Client: The target is a bacterial type II toxin-antitoxin system RelE/ParE family toxin, with the sequence: MSSRYTIRLTRNADKDLTRLRNLRAQAADALLQLQENPQAGHTLVGSLSGVRSLAFALQGRAYRAAYVVLEEEQTCLLFLVGPRENFYDKAKRRYKALQRQA

The starting nanobody is: EVQLVESGGGLVQAGGFLRLSCELRGSDSSIYAVAWFRQAPGKEREFVAGMASRTRYAEFVKGRFTISRDNAKSTVYLQMSSLKPEDTAIYFCARSFTLNGRFTPEDMDYWGRGTQVTVSS

Folding the sequences together gives this model.
Amino acid sequence: MSSRYTIRLTRNADKDLTRLRNLRAQAADALLQLQENPQAGHTLVGSLSGVRSLAFALQGRAYRAAYVVLEEEQTCLLFLVGPRENFYDKAKRRYKALQRQA
Amino acid sequence: EVQLVESGGGLVQAGGFLRLSCELRGSDSSIYAVAWFRQAPGKEREFVAGMASRTRYAEFVKGRFTISRDNAKSTVYLQMSSLKPEDTAIYFCARSFTLNGRFTPEDMDYWGRGTQVTVSS
């Protein structure tokens, strides 16, 4: 049995990718690396402890994806995709909302 | 929010053809992972064909069905050919919020109401 991880999106992360329009396919390709390497993103600290941030570029601009690794489910749950600017403030708000749903 | 509307089912003779359509309606009608499942009376819902990062088919399809999409219309199709009586079932489209999902019923987030396909011998 392979150790491939499922890459799951929250509704908000799905909307983030939709807003990328013609760049969506490139973003999806970059995010697919998580299926083989869920550890590719850097671990975050503070209120984002347990969250990882994956850096990638779309046509020369810096982007990030915030996700958590659900080990028992072999799943990377992505909850934010966007440009580097103000990324961590957005991640804090979305992660707090995600935790309240649990 | 997201609604899936299937159409194109009906009664057809064995060896015949049908094209099923699944329109994704709602505020986020983009297509990442969409699949067709089917359920015959007394049986569990089973995977037929799906599109995500790759296209996959159940083994029983054996080249008879083709899944495709038209992103401009937010529509996914199942072109069915060489139909057999064993293909008789309710066909459902479903959407998953995964990029590379395994297309199990448990992984699907939204389901259509289904469209009946009946293949007479």
């Amino acid at each position: 049995m392979s150790s491939r991880y499922t890459i799951r999106l929250t509704r908000n992360a799905d909307k983030d990718l939709t807003r990328l329009r013609n760049l969506r396919a490139q973003a999806a390709d970059a995010l697919l690396q998580l299926q083989e390497n869920p550890q590719a993103g850097h671990t975050l600290v503070g209120s984002l402890s347990g969250v990882r941030s994956l850096a990638f570029a779309l046509q020369g601009r810096a982007y990030r994806a915030a996700y958590v690794v659900l080990e028992e489910e072999q799943t990377c749950l992505l909850f934010l995709v966007g440009p580097r600017e103000n990324f961590y403030d957005k991640a804090k708000r979305r992660y707090k909302a995600l935790q309240r749903q649990a | 929010e997201v609604q899936l509307v299937e159409s194109g089912g009906g009664l057809v003779q064995a060896g015949g053809f049908l094209r099923l359509s699944c329109e994704l309606r709602g505020s986020d009608s983009s297509i990442y992972a969409v699949a067709w499942f089917r359920q015959a009376p007394g049986k569990e819902r089973e995977f037929v064909a799906g599109m995500a990062s790759r296209t996959r088919y159940a083994e029983f399809v054996k080249g008879r069905f083709t899944i495709s999409r038209d992103n401009a219309k937010s529509t996914v199709y199942l072109q069915m050919s060489s139909l057999k009586p064993e293909d008789t079932a309710i066909y459902f489209c479903a959407r998953s919020f995964t990029l590379n999902g395994r297309f199990t019923p448990e992984d699907m987030d939204y389901w259509g109401r289904g469209t009946q396909v009946t293949v007479s011998s």

Consultant: Every effect described here rests on a computed assessment of a predicted structure, and neither structures nor outcomes are measured.

Client: Numbering each chain sequentially, what happens with valine in place of the nanobody's Phe97?

Consultant: Phe97, in CDR3, makes a backbone hydrogen bond with the target's Leu9 and packs against its Leu9, Arg11 and Asp14. Predicted affinity is much lower with valine. The backbone bond survives, but of that packing only the Asp14 contact remains, and neighbouring Thr98 loses its packing too. Valine is probably too short to cover this patch.

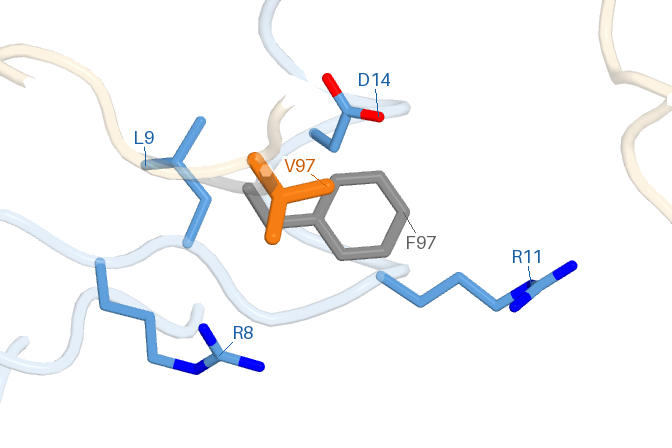
Valine (orange) replaces Phe97 (gray) beside the target's Leu9, Arg11 and Asp14 (blue). Throughout, dashed lines are the polar contacts of just the one model drawn; only those that persist from model to model count as bonds in the text.

Client: What about serine in place of Thr98?

Consultant: Thr98 rests against Thr6 and Arg8 on a strand of the target. This mutation lowers predicted affinity. Serine hydrogen-bonds to Arg8 but gives up both packing contacts. Threonine's extra methyl group likely helps the fit, and its branched shape suits an extended backbone.

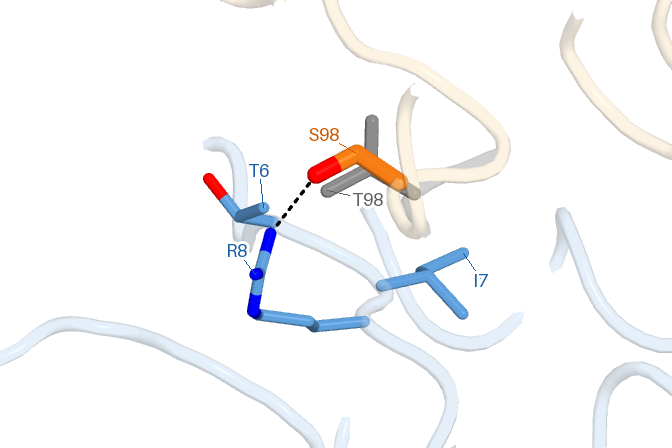
Serine in place of Thr98, with the target's Thr6, Ile7 and Arg8.

Client: And aspartate in place of Thr98?

Consultant: Starting from the same threonine against the target's Thr6 and Arg8, predicted affinity falls a long way. Aspartate keeps the Thr6 contact and forms a salt bridge with Arg8, but the binder's Asn100 stops packing on the target's Ile7. Aspartate favors strands poorly and may crowd the binder's Asp107 and Asp109, which already pair with Arg8.

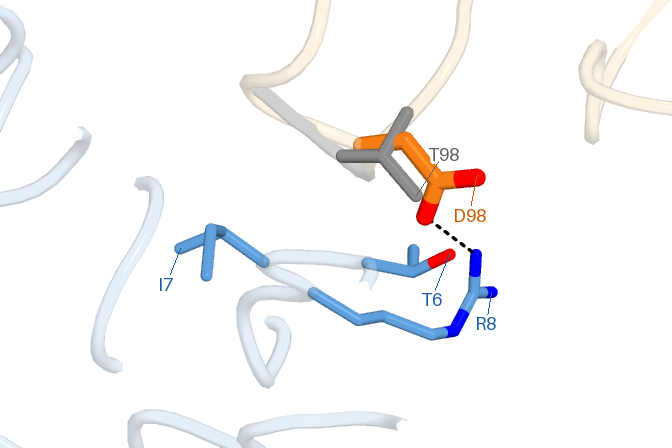
Aspartate in place of Thr98, with the target's Thr6, Ile7 and Arg8.

Client: How does a mutant with histidine in place of Tyr32 and glycine in place of Asn100 fare?

Consultant: Tyr32, in CDR1, lies against the target's Asp14, Leu17 and Arg24 and hydrogen-bonds to its Thr18 backbone. Asn100, in CDR3, packs on the target's Thr6 and Ile7 and hydrogen-bonds to Gln35 and the backbone of Tyr5 and Ile7. The mutant has lower predicted affinity. Histidine retains only Arg24, and glycine merely grazes the target. Either loss could be responsible.

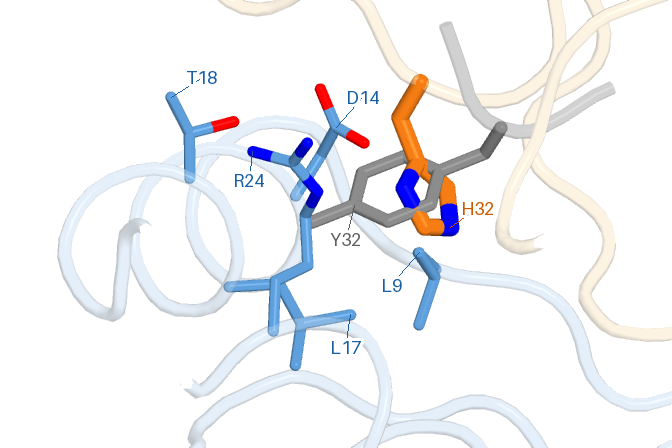
Histidine in place of Tyr32, near the target's Asp14, Leu17, Thr18 and Arg24.

Client: What of valine in place of Tyr32, with aspartate in place of Asn100?

Consultant: These again replace the ring beside the target's Leu17 and the amide bonded to its strand. Predicted affinity is far lower, and no reliable binding arrangement emerges. Valine has less reach than tyrosine, and aspartate cannot donate side-chain hydrogen bonds as asparagine does, though either explanation is conjecture.

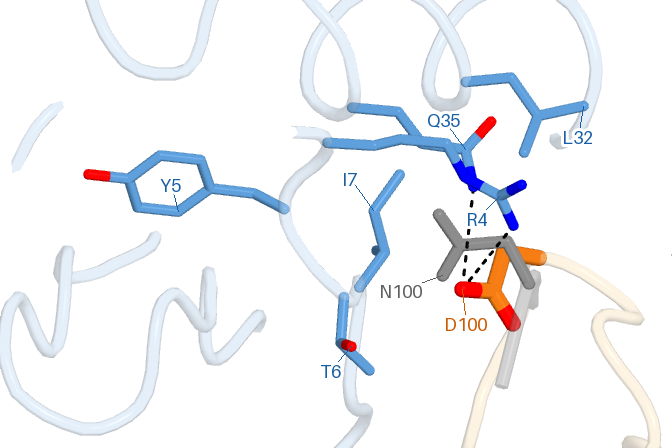
Aspartate in place of Asn100, with the target's Tyr5, Thr6, Ile7 and Gln35.

Client: Suppose we have tyrosine in place of Phe97 and glycine in place of Asp107?

Consultant: Phe97 covers the target's Leu9, Arg11 and Asp14, while Asp107 holds its Arg8 through a salt bridge and a backbone hydrogen bond. Predicted affinity is essentially unchanged, so the starting design remains the running best. Tyrosine keeps the backbone bond to Leu9 and packs on Arg11 and Asp14, while glycine hardly meets Arg8. The Asp107 bridge may be dispensable, unless the two mutations offset each other.

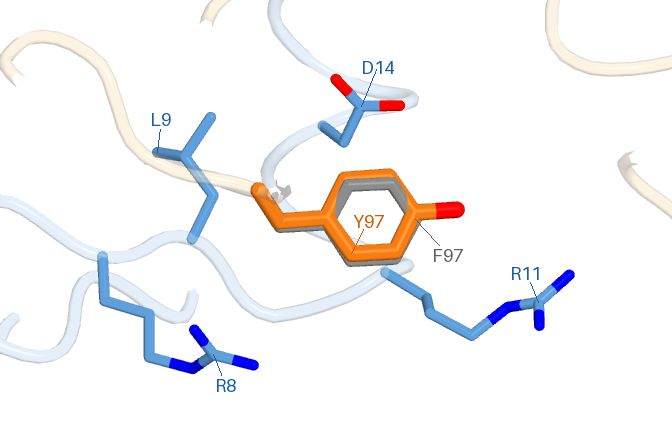
Tyrosine in place of Phe97, with the target's Leu9, Arg11 and Asp14.

Client: What about leucine in place of Gly101, together with valine in place of Tyr110?

Consultant: Both sit in CDR3, where Gly101 has no consistent target contact and Tyr110 hydrogen-bonds to the target's Arg11. The pair brings much lower predicted affinity, and the complex cannot be modelled with confidence. Glycine may let the loop turn in a way leucine resists, and valine lacks tyrosine's hydroxyl, but their effects cannot be separated.

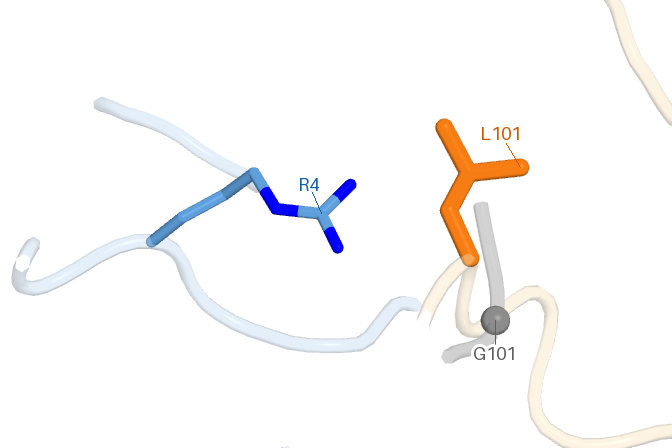
Leucine in place of Gly101, overlaid on the running best's pose near the target's Arg4.

Client: And phenylalanine in place of Leu99?

Consultant: Leu99, in CDR3, pairs its backbone with the target's Ile7 and tucks its side chain among Ile7, Ala28 and Leu31, between strand and helix. Predicted affinity drops steeply. The mutant has no dependable pose from which to read contacts, but a rigid ring plausibly fits this hydrophobic pocket less well than leucine.

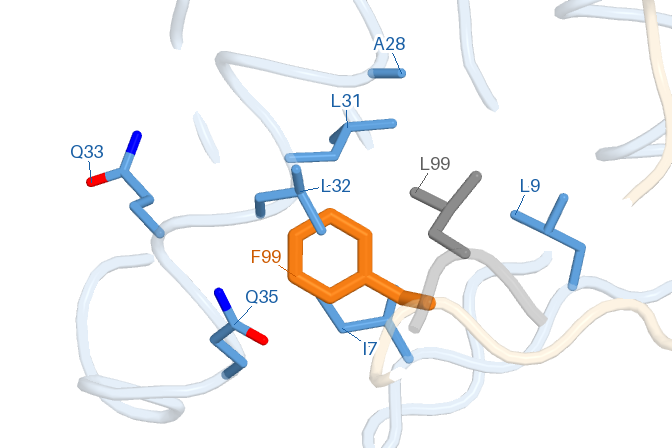
Phenylalanine in place of Leu99, overlaid on the running best's pose among the target's Ile7, Ala28 and Leu31.

Client: What does glycine in place of Phe97 do?

Consultant: It removes the ring lying on the target's Leu9, Arg11 and Asp14, and predicted affinity is far lower. Only the backbone bond to Leu9 remains at this position. As with valine, backbone pairing seems insufficient without a substantial side chain, and glycine may also loosen the loop.

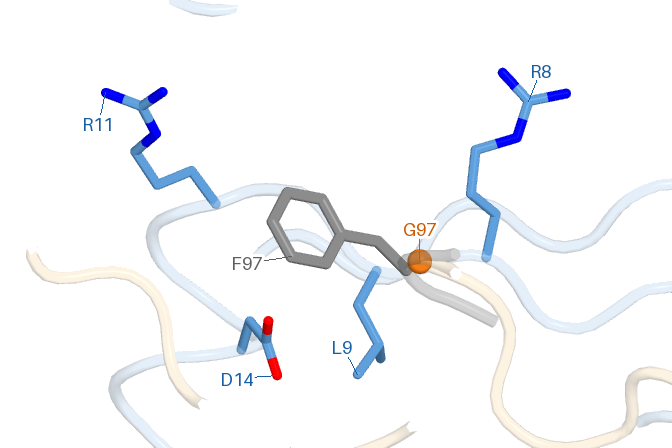
Glycine in place of Phe97, with the target's Leu9, Arg11 and Asp14.

Client: How about glutamine in place of Tyr32 and tyrosine in place of Asn100?

Consultant: Tyr32 packs on the target's Asp14, Leu17 and Arg24, and Asn100 bonds to its Tyr5, Ile7 and Gln35. Here predicted affinity is much lower, with the binder's placement left uncertain. A bulky ring probably cannot reproduce asparagine's close hydrogen bonding, although losing Tyr32 may matter too.

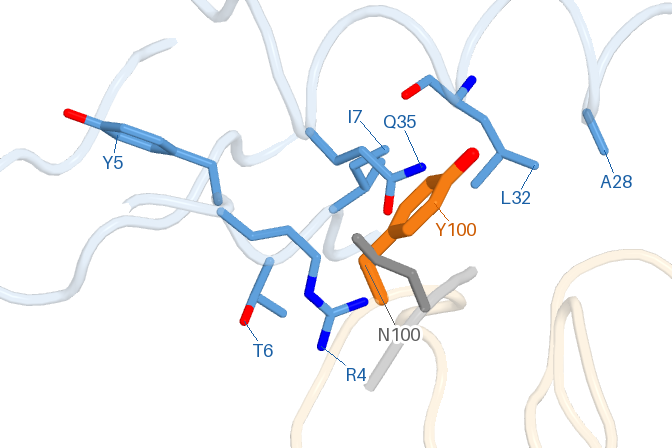
Tyrosine in place of Asn100, overlaid on the running best's pose by the target's Tyr5, Ile7 and Gln35.

Client: And tyrosine in place of Leu99, with glutamate in place of Asp109?

Consultant: Leu99 occupies the target's pocket at Ile7, Ala28 and Leu31, and Asp109 forms a salt bridge with its Arg8. The result is far lower predicted affinity and no trustworthy pose. Glutamate preserves the charge, so I suspect the tyrosine, given how phenylalanine fares there, but this mutant does not isolate it.

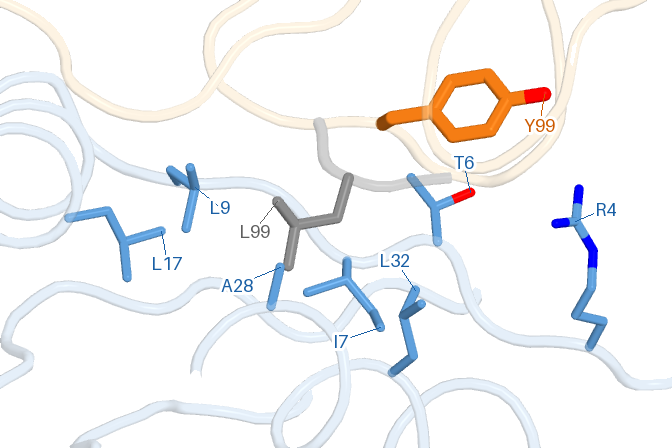
Tyrosine in place of Leu99, overlaid on the running best's pose near the target's Ile7, Leu9 and Ala28.

Client: What happens with tryptophan in place of Asp109?

Consultant: Asp109 pairs with the positive charge of the target's Arg8. With tryptophan, predicted affinity is lower. The ring packs on Arg8, but the salt bridge is gone, as is the backbone hydrogen bond from the binder's Asp107. Packing seems a poor substitute for charge here.

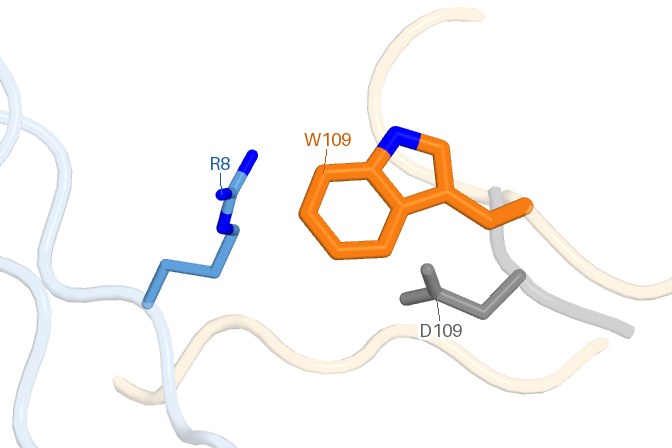
Tryptophan in place of Asp109, beside the target's Arg8.

Client: What about arginine in place of Ser53?

Consultant: Ser53, in CDR2, touches Leu32 on a target helix. Predicted affinity is higher, and this mutant becomes the running best. Arginine still packs on Leu32, while CDR1 rearranges: the binder's Asp28 gains a salt bridge with the target's Arg24, and its Ile31 packs there too. Tyr32 leaves Arg24, and the binder's Ser30 and Arg95 lose their bonds to the target's Thr18 and Asp14. The longer side chain may settle the binder differently against the helix, making the benefit partly indirect.

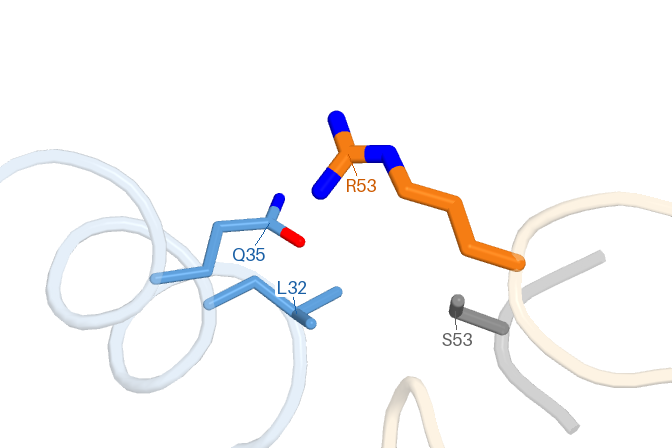
Arginine in place of Ser53, with the target's Leu32 and Gln35.

Client: On that background, what of threonine in place of Arg53 and histidine in place of Asn100?

Consultant: Arg53 lies on the target's Leu32, and Asn100 bonds to its Tyr5, Ile7 and Gln35. Predicted affinity ends up far lower, without a convincing pose. Threonine may undo arginine's benefit, and histidine may not match asparagine's bonding geometry, but the blame cannot be divided.

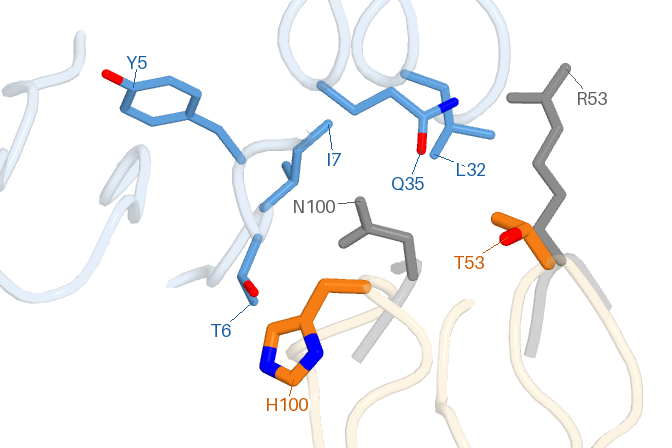
The mutant with histidine in place of Asn100 and threonine in place of Arg53, overlaid on the running best's pose near the target's Ile7, Leu32 and Gln35.

Client: And asparagine in place of Tyr32 alone?

Consultant: In the running best, Tyr32 packs on the target's Leu9 and Asp14 and hydrogen-bonds to Asp14. The mutation gives lower predicted affinity. Asparagine keeps a bond to Asp14, and the binder's Ser30 and Arg95 also engage it, but the ring's packing and the binder's Asp28 bridge to Arg24 disappear. Extra polar contacts apparently do not make up for those losses.

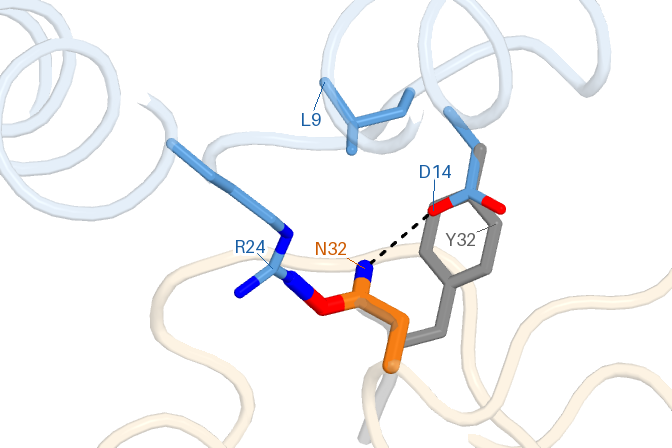
Asparagine in place of Tyr32, with the running best overlaid on the mutant's pose near the target's Leu9, Asp14 and Arg24.

Client: What about alanine in place of Ser27 and leucine in place of Phe97?

Consultant: Ser27, in CDR1, has no regular target contact. Phe97 keeps its backbone bond to the target's Leu9 but now packs only on Asp14. Predicted affinity rises, so both mutations join Arg53 in the running best. Leucine keeps the bond and packs on Arg11 and Asp14, and the binder's Tyr110 gains packing on Arg11. Leucine reaches farther than valine and may fit more easily than a ring. Alanine makes no steady contact, though an indirect contribution is possible.

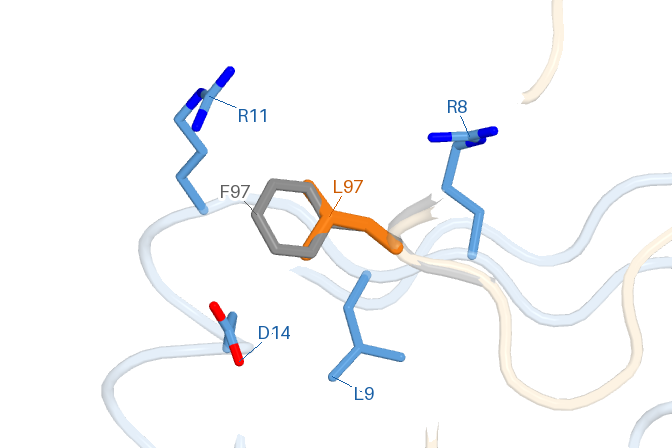
Leucine in place of Phe97, with the target's Leu9, Arg11 and Asp14.

Client: How does phenylalanine in place of Leu99 fare on this background?

Consultant: Leu99 now touches the target's Ile7, Leu9, Ala28, Leu31 and Leu32. Predicted affinity is lower with phenylalanine. The ring keeps those contacts and reaches Leu17, but the binder's Asn100 loses its packing on Ile7 and Leu32. The extra bulk probably displaces the neighbouring part of the loop.

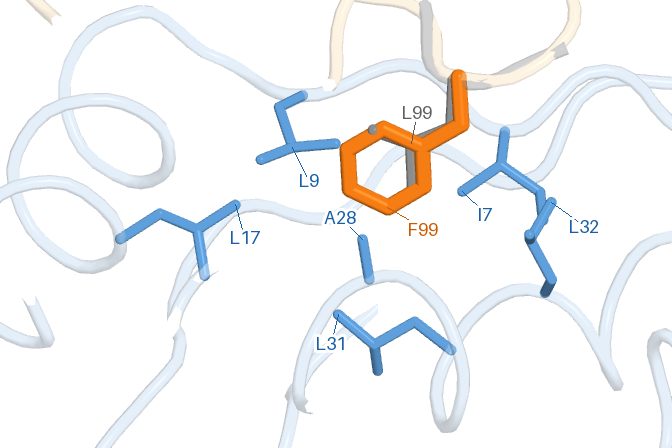
Phenylalanine in place of Leu99, among the target's Ile7, Leu9, Leu17, Ala28, Leu31 and Leu32.

Client: Which design is best overall?

Consultant: The one carrying Ala27, Arg53 and Leu97, with far higher predicted affinity than the start and a confidently modelled interface. Its sequence is: EVQLVESGGGLVQAGGFLRLSCELRGADSSIYAVAWFRQAPGKEREFVAGMARRTRYAEFVKGRFTISRDNAKSTVYLQMSSLKPEDTAIYFCARSLTLNGRFTPEDMDYWGRGTQVTVSS

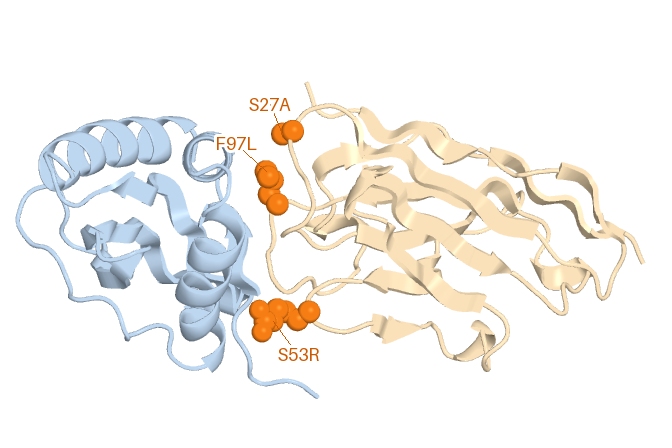
The final complex, with the target pale blue, the binder pale orange and the changed side chains as orange spheres.

Client: So what does this target want from a binder?

Consultant: The predictions favor a CDR3 that pairs its backbone with the target's strand at Ile7 and Leu9. Along that loop, they favor a sizeable hydrophobic side chain such as leucine at 97, threonine at 98, leucine in the pocket at 99 and an acid at 109 facing the target's Arg8. Asn100, Gly101 and Tyr110 look worth keeping, though they change only in double mutants.

Outside CDR3, the predictions favor Tyr32 against the target's Leu9 and Asp14, and Arg53, which in the final model packs on the target's Leu32 and forms a salt bridge with its Asp29. They disfavor small residues at 97, serine or aspartate at 98, aromatic rings at 99, and trading away the ring at 32 or the charge at 109.